Scientist: The target is GbpR, an HTH-type transcriptional regulator from Alphaproteobacteria: MKLEEKHLAQLAAVVDAGGVTAGAARLGLSQPAVSRTLSALEIRVGEPLFRPGRRPLEPTLIGAQLAHHGRVILEASRQASETVAKFRAGSVGTIRIAGVPFFMDAFISVMIGEF

The starting binder is this nanobody: QVQLQESGGGLVQAGGSLRLSCAASGNTSSIHYMGWYRQAPGKEREFVAGIFERETSYADSVKGRFTISRDNAKNTVYLQMNSLKPEDTAVYYCAATTDDDVSKYWGQGTQVTVSS

Co-folded model of the target and the binder:
Amino acid sequence: MKLEEKHLAQLAAVVDAGGVTAGAARLGLSQPAVSRTLSALEIRVGEPLFRPGRRPLEPTLIGAQLAHHGRVILEASRQASETVAKFRAGSVGTIRIAGVPFFMDAFISVMIGEF
Amino acid sequence: QVQLQESGGGLVQAGGSLRLSCAASGNTSSIHYMGWYRQAPGKEREFVAGIFERETSYADSVKGRFTISRDNAKNTVYLQMNSLKPEDTAVYYCAATTDDDVSKYWGQGTQVTVSS
């Protein structure tokens, strides 16, 4: 059985936020979509992901273990985004008229387009 | 809001069969998951079977003996229990999940007693 990376990330967000509304908001997803995703994941796992009747929301042992893997996925995604941001920041620099060094392709493109 | 009502429980001899029903009422169009749990005296409530769309899942202890099915037109889920064992004795609860949350709605339970 293969578990979907996106589903594990959604589980982690819900567990960490303590609820489906807050978890979905953190990921920019709708509450119904996340709720359906977690029910589908529960079926594929064959075990409940949350303890019945617990308030606040409490994962089962398997729910918590899968949420841990979801956190690793979210962190990897965050690090990938940060890598792109650092690459673009390495292109940012002081812009000077005539004879100045250029630091950022996007910034250079804007300057050239305006000129 | 969803309400769930179980029926079909009772006393049956080991090796026998029983069919549970759970009718949902209220905001039933938002229900995407239905399932069965059970609770024996002195034990925690445990998963038995669940259905999401056309996918089903079963606890290992009931695989091959129990079958979950759903009639969406009637907003009803069924549990066909065959080859019953004394260990299956418990209060059986219907559960449902809606689009609004991951928390389940619960019925009031139906007693199943399997005698030797």

Where does it sit?

Colleague: Against a helical face and the adjoining loop. All structures and outcomes here are computed predictions, not measurements. Numbering runs sequentially along each chain, without an antibody scheme.

The binder's CDR1 residues His32 and Tyr33 and CDR2 residue Phe52 meet the target helix from Ser35 to Ile43. CDR3 forms salt bridges from Asp99 to target Arg36 and from Lys104 to target Glu42, while its Val102 lies against target Val20, Leu38, Phe50 and Leu57. The framework covers target Pro48, Arg51 and Pro52.

Scientist: What does the first step, Tyr33Leu+Thr97Glu+Asp101Ile, do to the binder?

Colleague: It ranks far worse than the start. Originally Tyr33 contacts target Ile43, Thr97 grazes target Ser35 and Ser39, and Asp101 meets target Val20 and Ser35. The variant cannot be placed reliably, so its contacts offer no explanation.

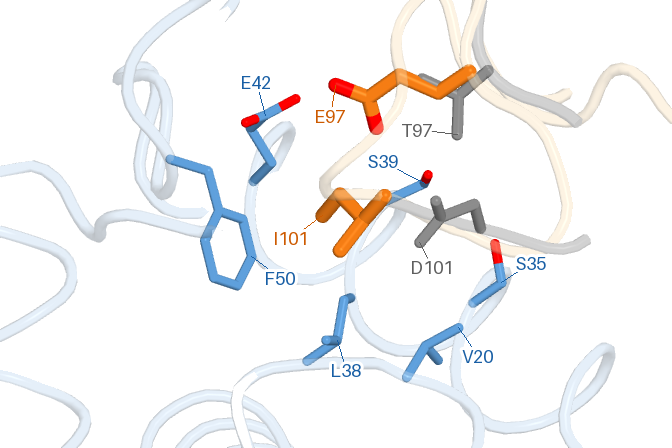
Asp101Ile+Thr97Glu is overlaid on the earlier pose, with old side chains gray, new ones orange, and target residues including Val20, Ser35 and Ser39 blue. Each close-up shows one of several predicted models, with close polar atoms joined by dashes; the text follows the consensus of the predictions, so the two can differ.

Scientist: From the start again, what about Phe52Tyr+Val102Ala+Ser103Tyr?

Colleague: Predicted affinity is much lower. These substitutions add a hydroxyl against the target helix, trim a hydrophobic CDR3 contact, and put a ring where serine skims target Leu57. Without a dependable pose, the cause stays open.

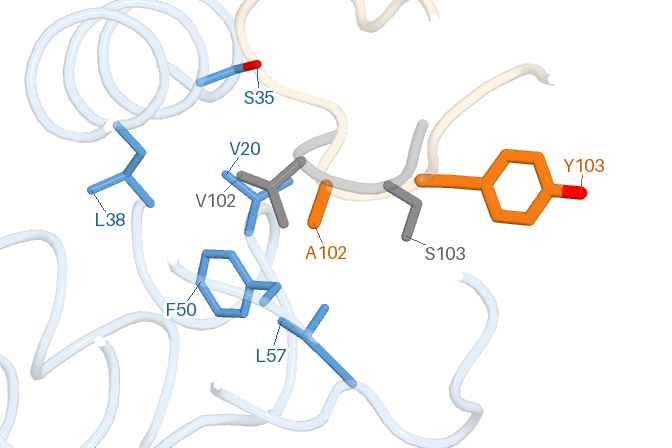
Val102Ala+Ser103Tyr is overlaid on the earlier pose near target Val20, Phe50 and Leu57.

Scientist: And Tyr58Gln+Val102Ala+Ser103Tyr?

Colleague: That ranks better and becomes the baseline, the design that later steps build on. Ala102 gives up target Val20 and Leu38 but keeps Phe50 and Leu57. Tyr103 lies along the target loop from Arg54 to Leu57 and hydrogen-bonds to the Leu57 backbone. CDR2 position 58 has no lasting contact either way.

A broad ring with a polar tip plausibly suits that loop. Yet the previous step shares both CDR3 substitutions, so the accompanying change matters.

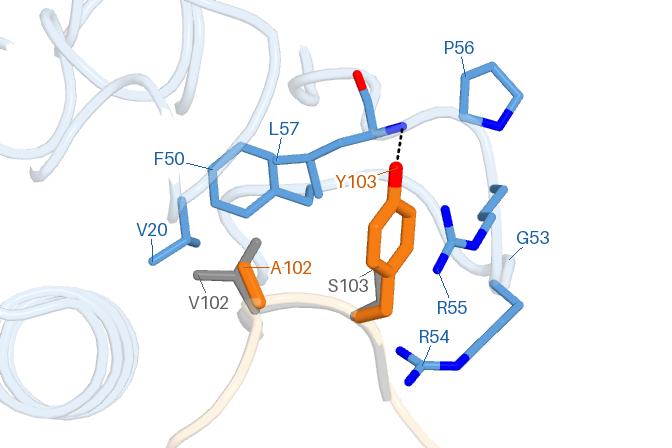
Val102Ala+Ser103Tyr appears with target Phe50 and Gly53 through Leu57.

Scientist: On that baseline, how does Ile51Val+Phe52Trp+Glu53Trp fare?

Colleague: It is predicted to impair binding severely. In CDR2, Phe52 rests on target Arg36, Ser39, Ala40 and Ile43, while its neighbours hardly reach the helix. Two tryptophans may crowd this surface, though no trustworthy pose shows it.

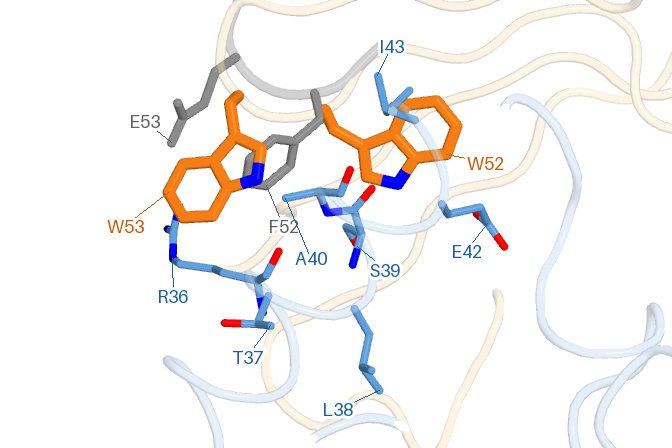
Phe52Trp+Glu53Trp is overlaid on the earlier pose beside target Arg36, Ala40 and Ile43.

Scientist: What about Ile51Leu+Phe52Tyr+Ser57Glu?

Colleague: It ranks far worse. All three original residues lie by target Ile43, Ile51 only marginally. A charged glutamate could be costly beside that hydrophobic side chain, but the new placement is too uncertain to tell.

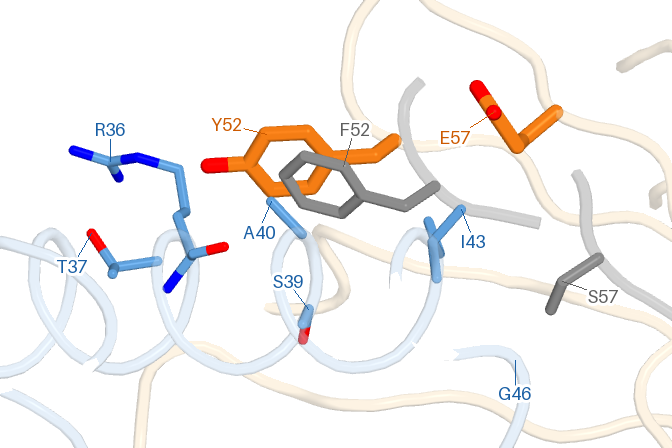
Phe52Tyr+Ser57Glu is shown with target Arg36, Ile43 and Gly46.

Scientist: How about Tyr33Phe+Asp101Asn+Tyr103Lys?

Colleague: Predicted affinity decreases sharply, and the pose is unresolved. In the baseline, Tyr33 touches target Ser39 and Ile43, and Asp101 has a backbone hydrogen bond with target Ser35. Lys103 replaces the loop-binding ring with a positive charge, which target Arg54 and Arg55 might repel.

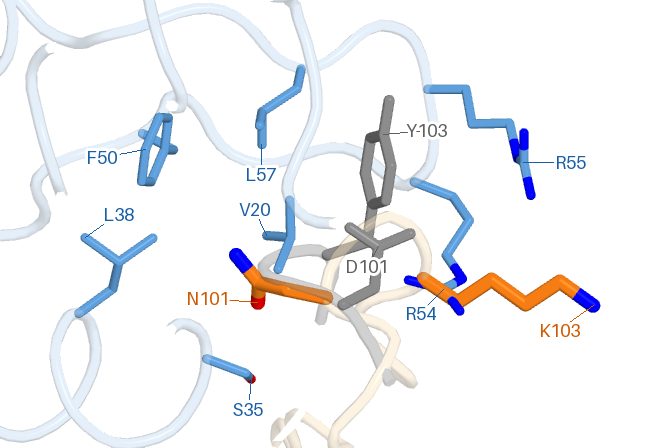
Tyr103Lys+Asp101Asn is overlaid on the earlier pose near target Ser35, Arg54 and Arg55.

Scientist: What happens with Thr56Asn+Asp99Gly+Asp100Lys?

Colleague: The set is predicted to be very harmful. Thr56 only brushes target Ile43, but Asp99 contacts target Pro32 and pairs with Arg36, and Asp100 has a backbone hydrogen bond with target Gln31. No reliable pose emerges; losing the salt bridge is one reasonable explanation.

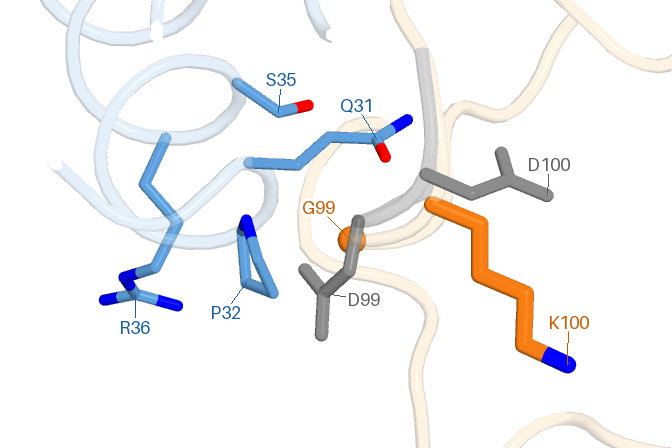
Asp99Gly+Asp100Lys appears with target Gln31, Pro32, Ser35 and Arg36.

Scientist: And Ile51Glu+Phe52Tyr+Asp99Thr?

Colleague: This ranks far below the baseline. Threonine cannot supply Asp99's charge to target Arg36, and glutamate at 51, a position with little target contact, might disturb the nanobody's own packing. Both are inferences, since the new contacts are unclear.

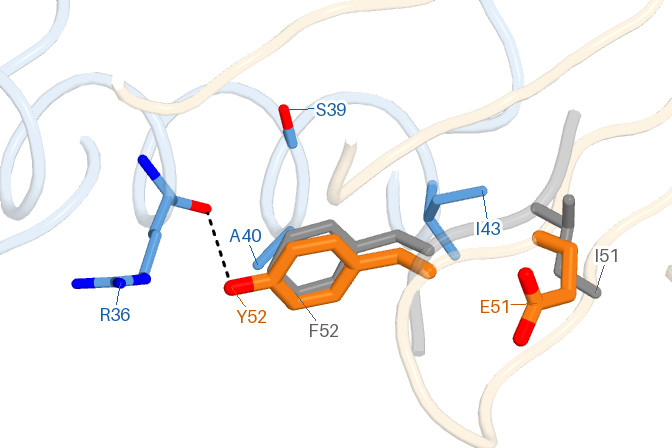
Phe52Tyr+Ile51Glu is shown beside target Arg36, Ser39, Ala40 and Ile43.

Scientist: What does Asp101Leu+Tyr103Gln+Tyr105Asp do?

Colleague: It greatly lowers predicted affinity. Leu101 loses the backbone hydrogen bond with target Ser35, Gln103 merely grazes target Arg55, and Asp105 drops Tyr105's contact with target Arg54. Even the unchanged Ala102 leaves target Phe50. CDR3 seems to loosen broadly, perhaps because smaller polar groups cannot cover the surface the rings do.

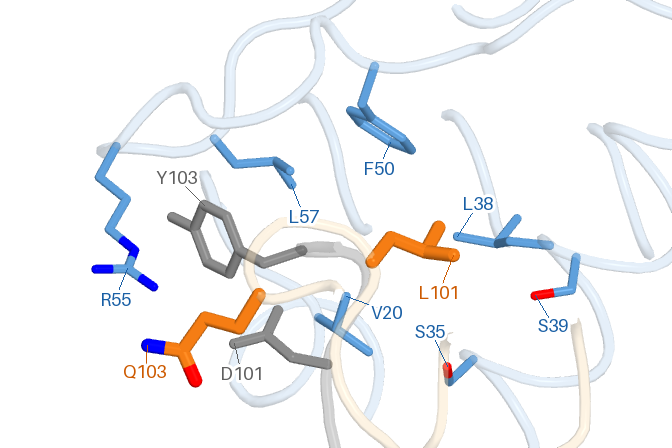
Tyr103Gln+Asp101Leu appears with target Ser35, Phe50, Arg55 and Leu57.

Scientist: How does Tyr33Phe+Ser57Phe+Tyr103Glu compare?

Colleague: It ranks much worse, with no credible placement. Tyr33 and Ser57 both border target Ile43; one loses a hydroxyl and the other gains bulk. Glu103 might look complementary to the target loop's arginines, but it sacrifices the tyrosine that lies along them and bonds to target Leu57.

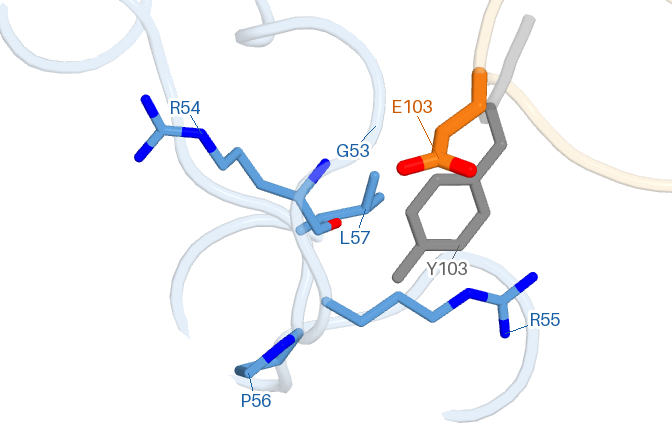
Tyr103Glu is shown with target Gly53 through Leu57.

Scientist: What about Glu55Arg+Thr97Asn+Thr98Ile?

Colleague: Predicted affinity falls steeply. In CDR3, Asn97 gains a hydrogen bond to target Ser39 and Ile98 keeps the backbone bond with target Ser35. However, CDR2's Arg55 loses glutamate's faint contacts with target Ile43 and Arg44, possibly through charge repulsion, and Tyr103 loses target Arg54 and Pro56. A new hydrogen bond need not mean a better interface.

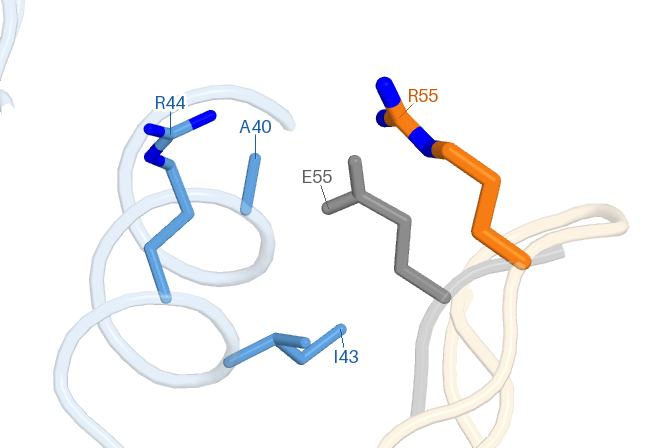
Glu55Arg appears with target Ala40, Ile43 and Arg44.

Scientist: And Tyr33Asn+Thr98Glu+Asp99Tyr?

Colleague: That is predicted to impair binding heavily. It removes both the ring against target Ser39 and Ile43 and the charge paired with target Arg36, while adding an acid near target Ser35. Any of these could matter, and the pose is too doubtful to separate them.

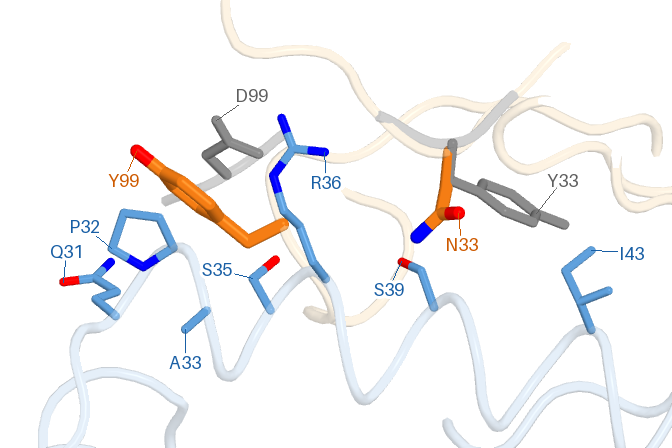
Asp99Tyr+Tyr33Asn is overlaid on the earlier pose near target Pro32, Arg36 and Ile43.

Scientist: What comes of Phe52Tyr+Thr98Ile+Asp100Gly?

Colleague: Predicted affinity increases, and all three substitutions join the baseline. Tyr52 keeps phenylalanine's contacts on the helix, and Ile98 retains the backbone hydrogen bond with target Ser35. With Gly100, that position's backbone bond moves from target Gln31 to Ser35.

Glycine's flexibility may help CDR3 settle against the helix, but no substitution is isolated. Tyr52 and Ile98 also occur in much poorer variants, so a poor combination does not condemn each member.

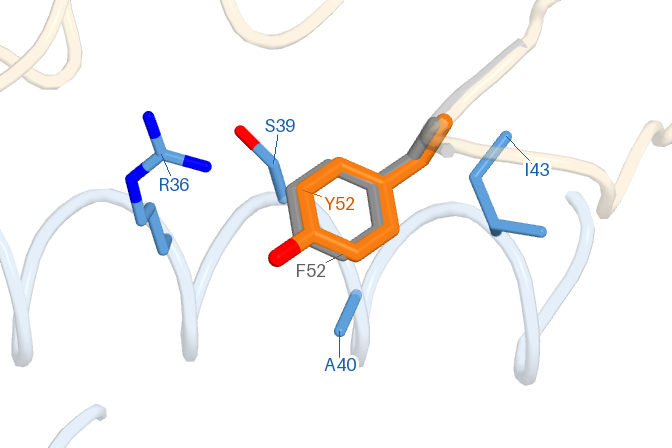
Phe52Tyr is shown against target Arg36, Ser39, Ala40 and Ile43.

Scientist: From there, how does Tyr33Phe+Tyr52Ser+Ile98Leu do?

Colleague: It ranks far worse. Phe33 and Leu98 preserve their predecessors' contacts, whereas Ser52 retains only a slight touch on target Ile43. Losing that ring is the likeliest cause. Contacts gained elsewhere do not compensate: His32 bonds to the target's Ser35 backbone, Tyr37 bonds to target Glu42, and Phe47 meets target Gly46.

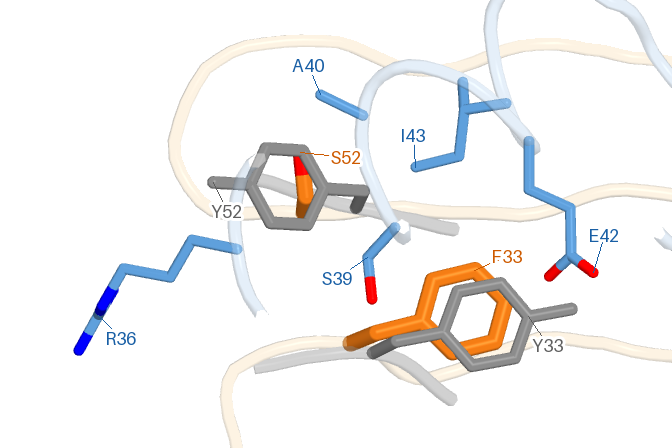
Tyr33Phe+Tyr52Ser appears with target Arg36, Ser39, Glu42 and Ile43.

Scientist: What about Tyr52Asp+Asp99Ala+Tyr103Phe?

Colleague: Predicted affinity is far lower. This strips away the ring on the helix, the charge facing target Arg36, and the hydroxyl that presumably bonds to target Leu57. The variant has no well-defined pose, so the blame cannot be divided.

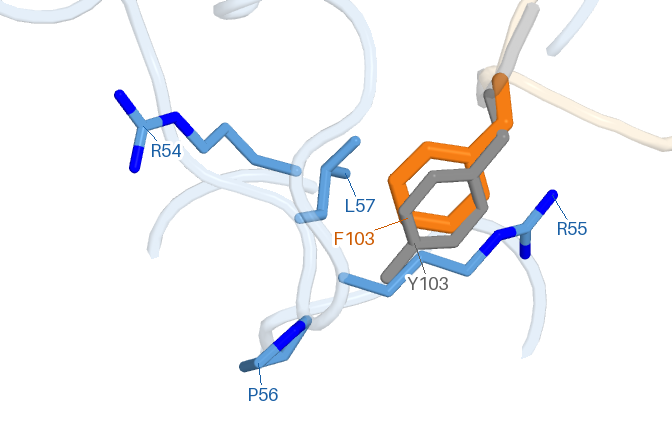
Tyr103Phe is shown with target Arg54 through Leu57.

Scientist: And Ile51Thr+Ile98Leu+Tyr103Trp?

Colleague: It is predicted to be strongly harmful. Positions 51 and 98 contact the target much as before. Trp103 lies against target Gly53, Arg54 and Arg55, losing both the packing and the hydrogen bond at target Leu57, while Tyr33 loses target Ser39. This suggests that an aromatic ring alone is insufficient at 103.

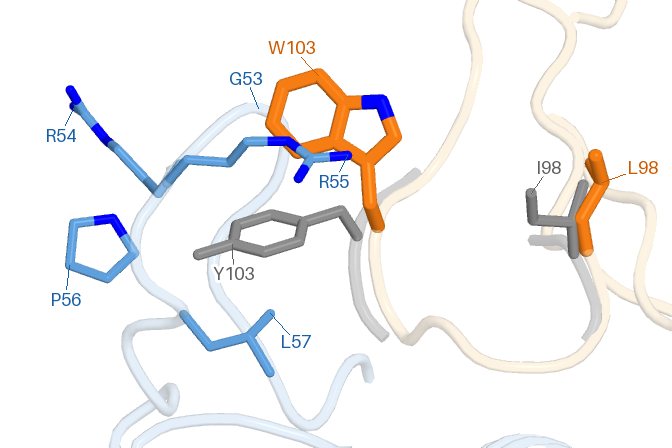
Tyr103Trp+Ile98Leu appears with target Gly53 through Leu57.

Scientist: Which design ranks best overall?

Colleague: The one carrying Phe52Tyr+Tyr58Gln+Thr98Ile+Asp100Gly+Val102Ala+Ser103Tyr. It ranks far better than the start, with moderate confidence in its predicted interface. Its sequence is: QVQLQESGGGLVQAGGSLRLSCAASGNTSSIHYMGWYRQAPGKEREFVAGIYERETSQADSVKGRFTISRDNAKNTVYLQMNSLKPEDTAVYYCAATIDGDAYKYWGQGTQVTVSS

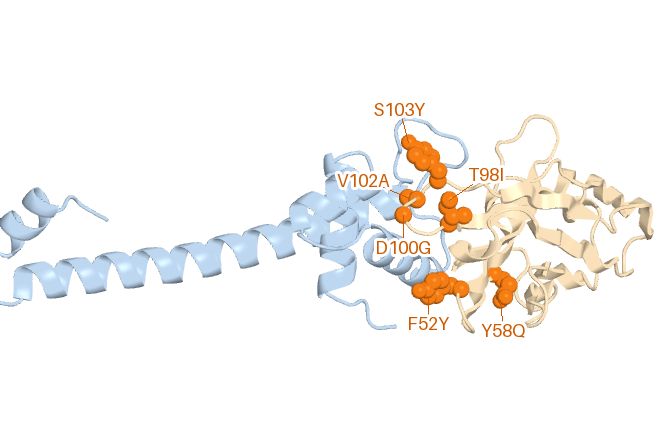
The whole final complex shows the target in pale blue, the binder in pale orange, and side chains that differ from the start as orange spheres.

Scientist: So what does this target want from a binder?

Colleague: The predictions favor a phenylalanine-sized ring at binder position 52, tyrosine in the best design, covering the target helix from Arg36 to Ile43 alongside His32 and Tyr33. They also favor tyrosine at 103, reaching the target's Leu57 backbone, beside a small hydrophobic residue at 102. Asp99 supplies a negative charge for target Arg36, while Ile98, Gly100 and Asp101 make backbone hydrogen bonds with target Ser35.

Other contacts persist but are never varied: Lys104 pairs with target Glu42, framework Glu44 pairs with target Arg51, and framework aromatics cover target Pro48 and Pro52.

The predictions disfavor combinations that shrink position 52, crowd CDR2, remove Asp99's charge, or replace Tyr33, Asp101 or Tyr103. Because every step changes three residues together, these preferences for single positions remain inferences.